# Editing a minibinder against DNA polymerase III subunit delta

The target is DNA polymerase III subunit delta from *Secundilactobacillus*.

Target sequence: MTAEKKVVKTLKKVAEVVSLEAIGEHQIKQLVETDLQNNGFQMQPEAFSKLLQRTGSDLSLIMNELPKLKMASYDSKQIGVDVVQELVTKSLDQNVFDLVNDVMSKQIDAALSLYRQLILTKEEPLRINAVLVSQFRLLIQTKILVKNGYSQGSIASTLKVHPYRVKLAMQSTRRLKLDDLKRAYLGLIDIEKSLKSSTKDPETLFELFMLKFLNEVA

Starting binder: SNPNRPLTDKQADQQADKAERLAAMLIALRERRAAVGDSDEEEGAEIERQMKDVLDQINPIMLRLLAYL

A model of the two together, with the target as the first chain:
């Protein structure tokens, strides 16, 4: 194995380990700029902000996206926000985070539209639902731990969850009732049971869940 | 060695090994931090300080390895 091949493998491995820590956006920016400078590329500040948004500030995902952004910007050597918007899709975790926010904000049309988009991109309905359950579990656990005086770092370490996701969960749960989160969680468990026991339409199951959740909260 | 000079292949190999050892140390510290939880505030704070020190050592190595490529 050449030194170059070893360095590439090492950077990927180390980036995964570092991604679980609370590294700052400044450090991510330095790493990205260094990688881009190897071939004379630059990234617009707005493009970098969008890249963070689409990847949830996950260093490993960010580094994996850079090769295609460079290829698309080869002629100009300038990576603009339009290229990032076109080529960097939101991760499933980030899409699910947005979907949970739409549910808890009672934005039924937005929630259904996003759920439909996930189905149209060929995501497995059971996988979508499992990630939704996991996100609501994170919100419930985070709200409880915050009430018991845990810091963001302690929560991330205890739950073995990326610190950026804990930051967002802490922000999201500030205005949410624990009982509402539990009801949504149980409703999603019912969807999981229906998906495993039948061939019912996932979009219909999710719509019924939304309608039940809104009627119980309203 | 001088951080302003390009890494040789041998130096890049050595820095890659060092980065992997530091990453392994970070994993071990993360496990110790979880085991302590909030049962010992002084030990928890010390582990967090050690984790920050390891991260501060990893970052410049990653930058040098990226520049080597």
């Amino acid at each position: 194995m050449t030194a170059e091949k070893k360095v590439v493998k090492t950077l990927k491995k180390v980036a995964e380990v570092v991604s679980l820590e609370a590294i700052g956006e400044h450090q991510i920016k330095q790493l990205v700029e260094t990688d881009l400078q190897n071939n004379g590329f630059q990234m617009q500040p707005e493009a970098f902000s969008k890249l963070l948004q689409r990847t949830g500030s996950d260093l490993s995902l960010i580094m994996n996206e850079l090769p295609k952004l460079k290829m698309a910007s080869y002629d100009s050597k300038q990576i603009g926000v339009d290229v990032v918007q076109e080529l960097v899709t939101k991760s499933l975790d980030q899409n699910v985070f947005d979907l949970v926010n739409d549910v808890m904000s009672k934005q039924i049309d937005a929630a259904l539209s996003l759920y439909r988009q996930l189905i149209l991109t060929k995501e497995e309905p059971l996988r979508i639902n499992a990630v939704l359950v996991s996100q609501f579990r994170l919100l419930i656990q985070t709200k409880i731990l915050v009430k018991n005086g845990y810091s963001q770092g302690s929560i991330a370490s205890t739950l073995k969850v990326h610190p950026y996701r804990v930051k967002l969960a802490m922000q999201s749960t500030r205005r949410l009732k624990l009982d509402d989160l539990k009801r949504a969680y149980l409703g999603l468990i019912d969807i999981e049971k229906s998906l495993k026991s039948s061939t019912k339409d996932p979009e219909t199951l999710f719509e019924l869940f939304m309608l039940k959740f809104l009627n119980e909260v309203a | 060695s001088n951080p302003n000079r390009p890494l040789t292949d041998k130096q890049a190999d050595q820095q890659a090994d060092k980065a992997e050892r530091l990453a392994a140390m970070l994993i071990a510290l993360r496990e110790r931090r979880a085991a302590v939880g909030d049962s010992d505030e002084e030990e928890g704070a010390e582990i967090e300080r050690q984790m920050k020190d390891v991260l501060d050592q990893i970052n410049p190595i990653m930058l040098r390895l990226l520049a080597y490529l």

All structures and outcomes here come from computing and comparing predicted interfaces, not from measurement.

## A19→N + E20→D + L63→N

In the starting binder, our first baseline, A19 grazes target T10 and V14. Binder E20 hydrogen-bonds to target T10 and forms a salt bridge with K13, while binder L63 rests against target Q30 and L31.

In prediction, this variant looks like a worse binder than the baseline. It has no reliable pose. A shorter acid and a lost hydrophobic contact could both matter, but their effects cannot be separated.

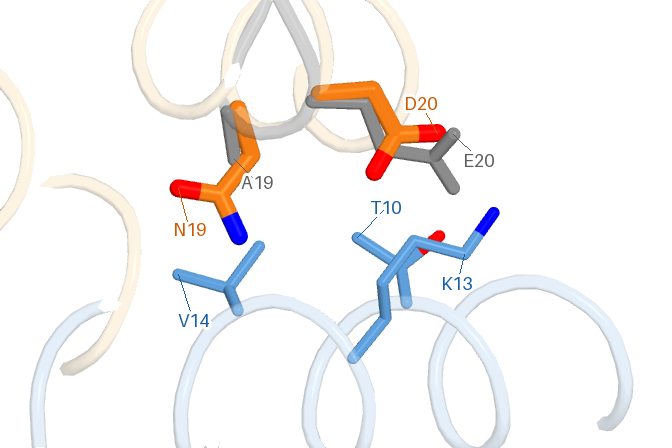
E20→D and A19→N laid onto the baseline pose, with old side chains gray, new ones orange, and target T10, K13 and V14 blue. The close-ups each come from a single predicted structure, whose polar contacts are dashed; some don't hold up in repeat predictions, and the text doesn't count them.

## L66→W

L66, on the binder's second helix, nestles among target L11, L31, T34, D35 and M63, and its backbone hydrogen-bonds to N38.

Carrying L66→W, the binder is expected to attach less firmly. It cannot be placed with confidence. The site probably suits leucine's size and branched shape better than a broad, rigid ring system.

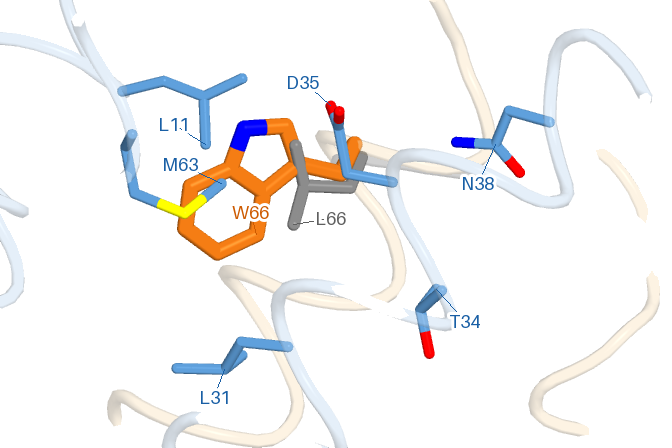
L66→W among target L11, L31, T34, D35, N38 and M63.

## R30→I

R30, on the binder's first helix, hydrogen-bonds to the target's V17 backbone, lies against L20 and forms a salt bridge with E21.

Against the target, R30→I makes for a worse predicted binder. No dependable pose emerges. Isoleucine has neither charge nor side-chain hydrogen-bond donors, so it presumably cannot replace arginine's polar links.

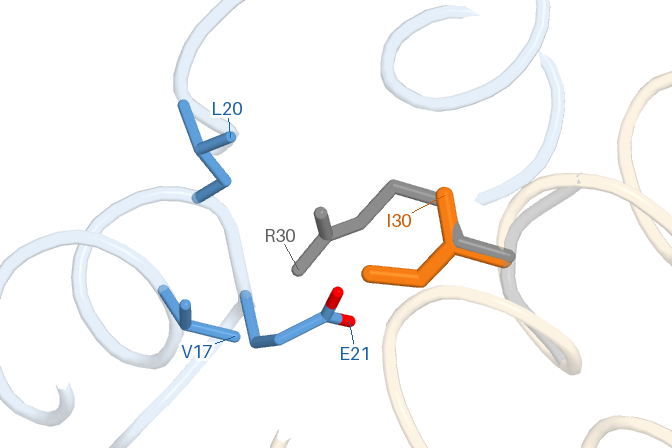
R30→I laid onto the baseline pose beside target V17, L20 and E21.

## D13→W

The binder's first-helix D13 forms a salt bridge with target K6.

The modelled complex bearing D13→W is likely no different in tightness, so the baseline stays. W13 lies against target M1, A3 and K6, and binder E20 picks up a salt bridge to K6. These gains may offset the lost charge pair.

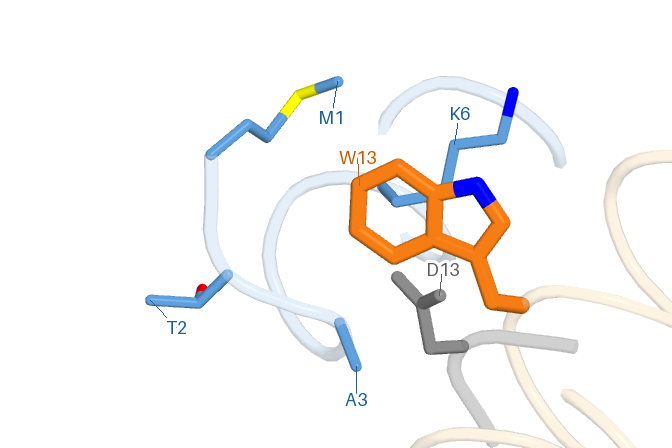
D13→W beside target M1, T2, A3 and K6.

## D38→S + M62→Q + L63→K

Binder loop residue D38 touches target Y150. On the second helix, M62 meets target L11, V14 and A15, and L63 meets target Q30 and L31.

This binder is predicted to underperform the baseline in binding the target. Its placement is uncertain. Putting polar groups against a largely hydrophobic surface is a plausible cost, although the loop edit may contribute.

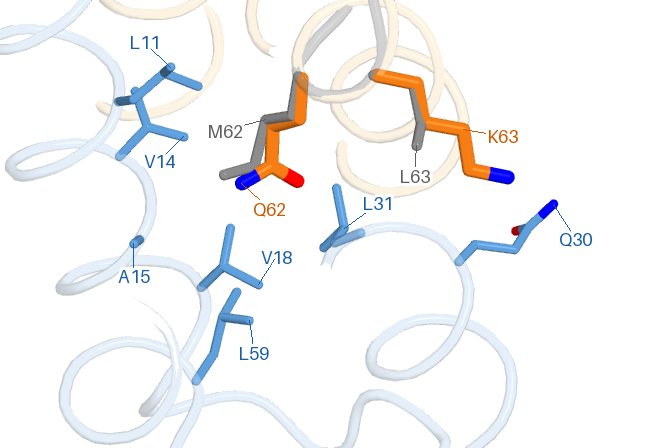
M62→Q and L63→K laid onto the baseline pose near target L11, V14, A15, Q30 and L31.

## L26→Y + D56→N + A67→Y

Binder L26, on the first helix, contacts target V17 and E21. On the second, D56 has no steady partner and A67 brushes target T34 and N38.

The modelled variant looks like a worse binder than the baseline. Y26 meets target V18 instead, while N56 and Y67 make no lasting contact. Binder R30 loses its contacts with target L20 and E21, and binder L63 loses target Q30. The larger ring at 26 may shift the binder's seating.

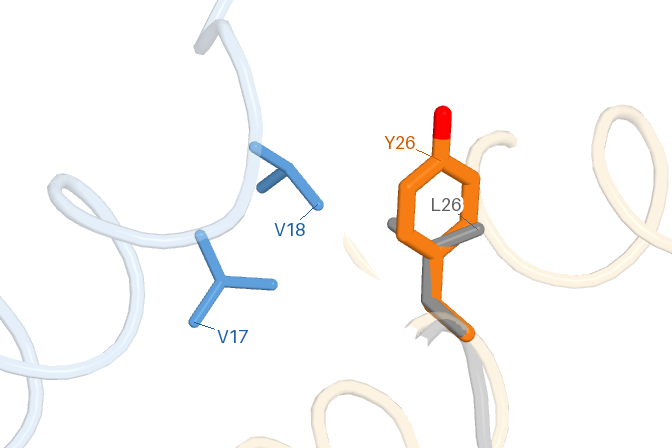
L26→Y near target V17 and V18, with the old binder laid onto the new pose.

## N59→L

N59, on the binder's second helix, only skims target Q27, Q30 and L31.

Carrying N59→L, the binder is predicted to attach far more firmly, and this variant becomes the baseline. The leucine settles against target Q27. That modest change in contacts hardly explains so large a gain. Possibly leucine avoids the cost of partly burying an unpaired amide, and it also favors a helix more than asparagine does.

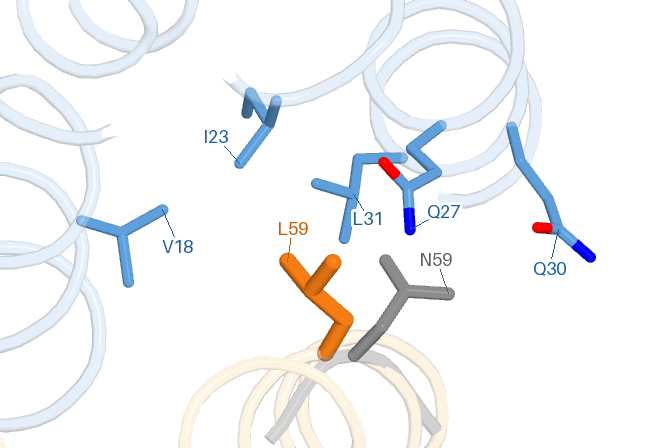
N59→L among target V18, I23, Q27, Q30 and L31.

## D56→N

Binder D56 sits one helical turn from the new leucine, with no steady target contact.

D56→N makes for an essentially unchanged binder in prediction, and is not kept. N56 just brushes target Q27, suggesting that the negative charge matters little in this setting.

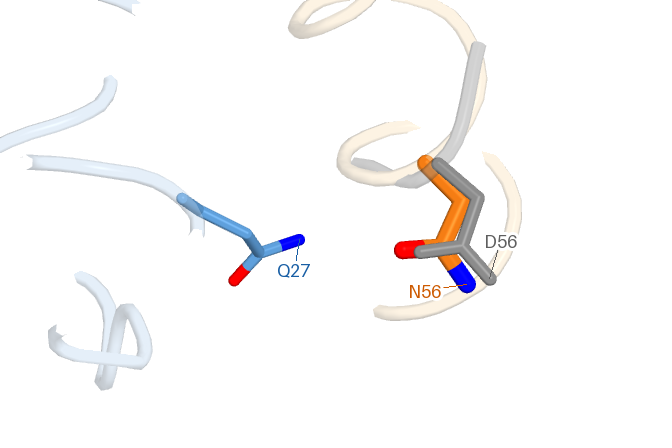
D56→N beside target Q27.

## T8→N + Q11→E + D56→N

Binder T8 lies in the opening loop, Q11 in the first helix and D56 in the second. None consistently touches the target.

The computed complex is likely about as tight as the baseline's, and the edits are dropped. The new residues also lack steady partners, which probably explains the indifference.

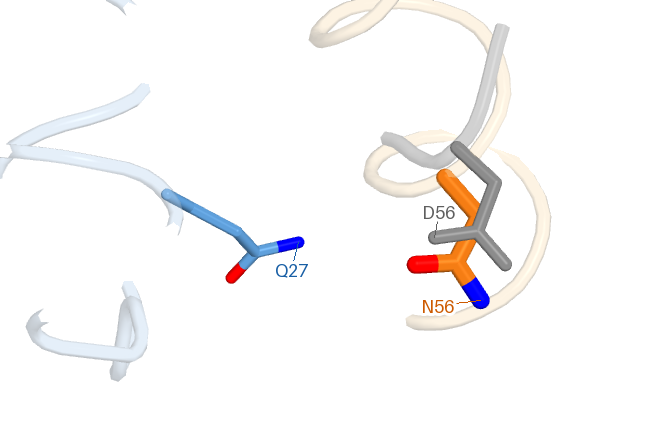
This variant's D56→N edit beside target Q27.

## R5→A + A16→K + L66→G

Binder R5, in the opening loop, has no regular partner. First-helix A16 sits against target K6 and T10, and L66 fills the site around target L11, L31 and M63.

This binder is expected to underperform the baseline by a wide margin. No trustworthy pose results. Glycine would empty the leucine's site and loosen the helix, while lysine would bring bulk and like charge toward target K6. Either could be responsible.

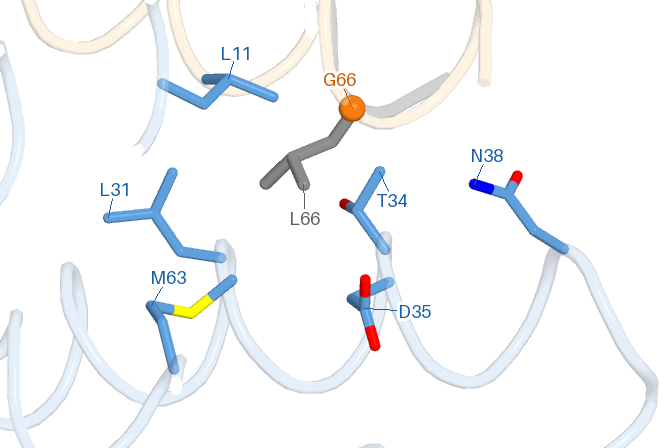
L66→G laid onto the baseline pose among target L11, L31, T34, D35, N38 and M63.

## D9→A + G37→Y + L66→M

Binder D9, early in the first helix, touches target A3, while loop residue G37 has no steady contact. Binder L66 contacts target L11, L31, T34, D35 and M63.

In prediction, this variant looks like a far worse binder than the baseline. A9 only grazes target A3, as Y37 does target Y150. M66 keeps most of leucine's contacts but loses target T34. Flexible methionine may fit less snugly, though these small changes do not fully explain the drop, and no edit is isolated.

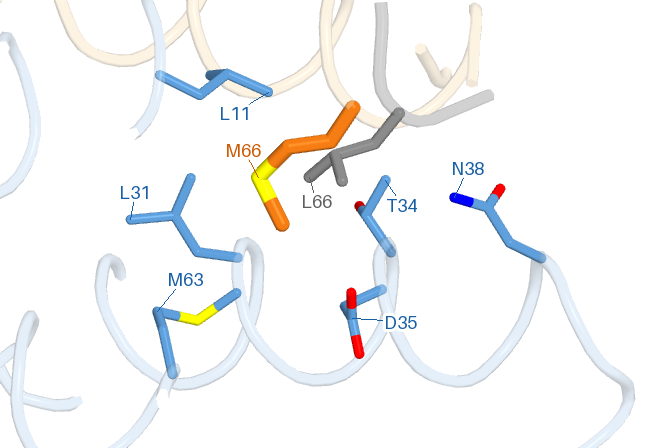
L66→M among target L11, L31, T34, D35, N38 and M63.

## D13→V

Binder D13 still pairs with target K6 in the baseline.

Carrying D13→V, the binder is predicted to attach about as firmly, and the baseline stands. V13 touches target A3, binder E20 gains a salt bridge to target K6, and binder D38 hydrogen-bonds to target Y150. As with tryptophan, another acid seems able to cover for D13.

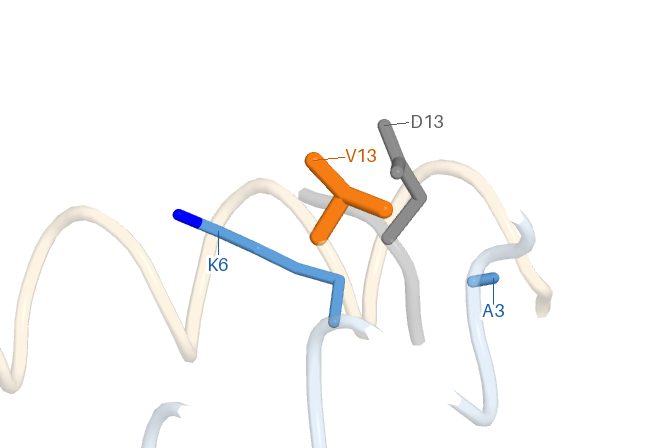
D13→V beside target A3 and K6.

## M51→R + D56→N + P60→A

All three positions lie on the binder's second helix. M51 scarcely reaches target E21, and D56 and P60 have no steady partners.

Together, these edits make for a better predicted binder, and all join N59→L in the baseline. R51 forms a salt bridge with target E21 and hydrogen-bonds to S157, while N56 hydrogen-bonds to target Q27. Binder M62 gains target L59, and binder R30 now leans on target V17, which binder L26 releases.

A60 makes no steady contact, but replacing proline may stabilize the helix. D56→N was neutral alone, so the gain probably needs at least one of its companions.

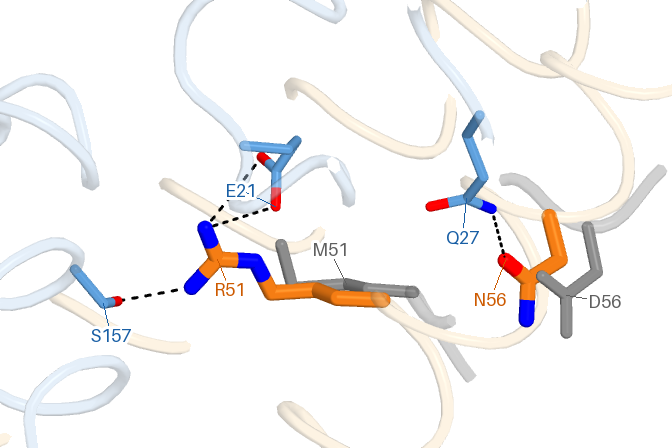
M51→R and D56→N with target E21, Q27 and S157.

## A12→L + R30→K + R51→L

Binder A12, on the first helix, brushes target V7. Binder R30 and R51 both pair with target E21, and hydrogen-bond to the target's V17 backbone and S157, respectively.

The modelled complex is likely far looser than the baseline's. L12 rests on target V7, and K30 keeps the salt bridge but moves its hydrogen bond to the target's L20 backbone. L51 has no steady partner, and binder Y68 loses target A3 and V7. Losing R51's polar links is a plausible cause, though the other edits may share the cost.

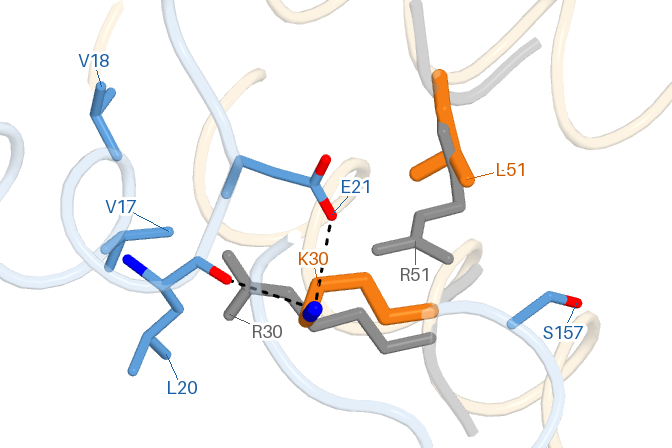
R30→K and R51→L near target V17, V18, L20, E21 and S157.

## A19→F + L26→N + L55→Y

On the binder's first helix, A19 skims target T10 and V14, and L26 touches target E21. Second-helix L55 sits against target V18, E21 and I23.

This binder is predicted to underperform the baseline greatly. It has no convincing pose to inspect. The aromatic rings may crowd the interface, while asparagine removes hydrophobic surface.

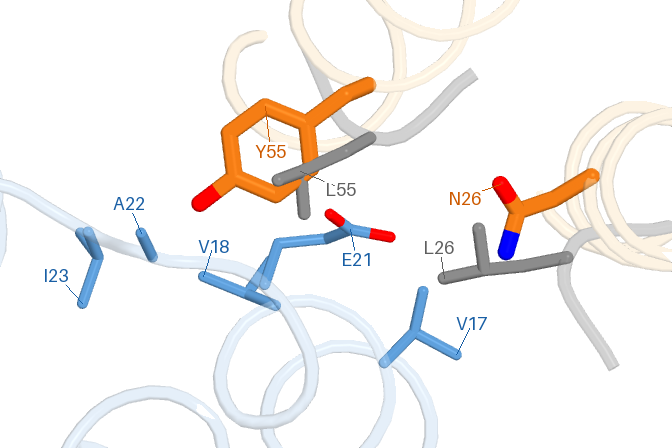
L55→Y and L26→N near target V17, V18, E21, A22 and I23.

## The design carrying M51→R + D56→N + N59→L + P60→A

The best design overall has a confidently modelled interface and is predicted to bind far better than the start.

Final binder: SNPNRPLTDKQADQQADKAERLAAMLIALRERRAAVGDSDEEEGAEIERQRKDVLNQILAIMLRLLAYL

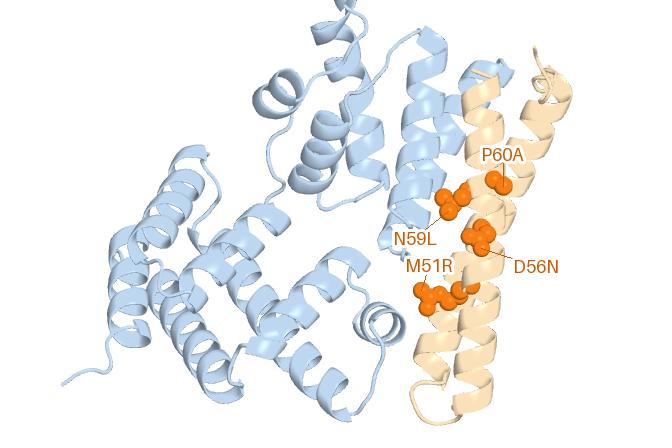
The whole final complex, with the target pale blue, the binder pale orange and side chains that differ from the start as orange spheres.

## What this target wants from a binder

The predictions favor a hydrophobic stripe along the binder's second helix. L55, I58, L59, M62, L63, L65 and L66 cover a target surface that includes V7, L11, V14, V18, I23 and L31. The clearest evidence is for leucine at 59, a large gain alone, and at 66, where tryptophan alone does worse.

They also favor long, positive side chains near target E21, supplied by binder R30 and R51. Support for R51 is less direct, since it arrives together with N56 and helix-friendly A60. Binder acids D13, D17 and E20 face target K6 and K13, although position 13 tolerates tryptophan or valine.

The predictions argue against isoleucine at binder position 30 and against reshaping L66. More tentatively, because those edits come in groups, they disfavor polar replacements at 26, 62 and 63, and larger side chains at 16, 19 and 55.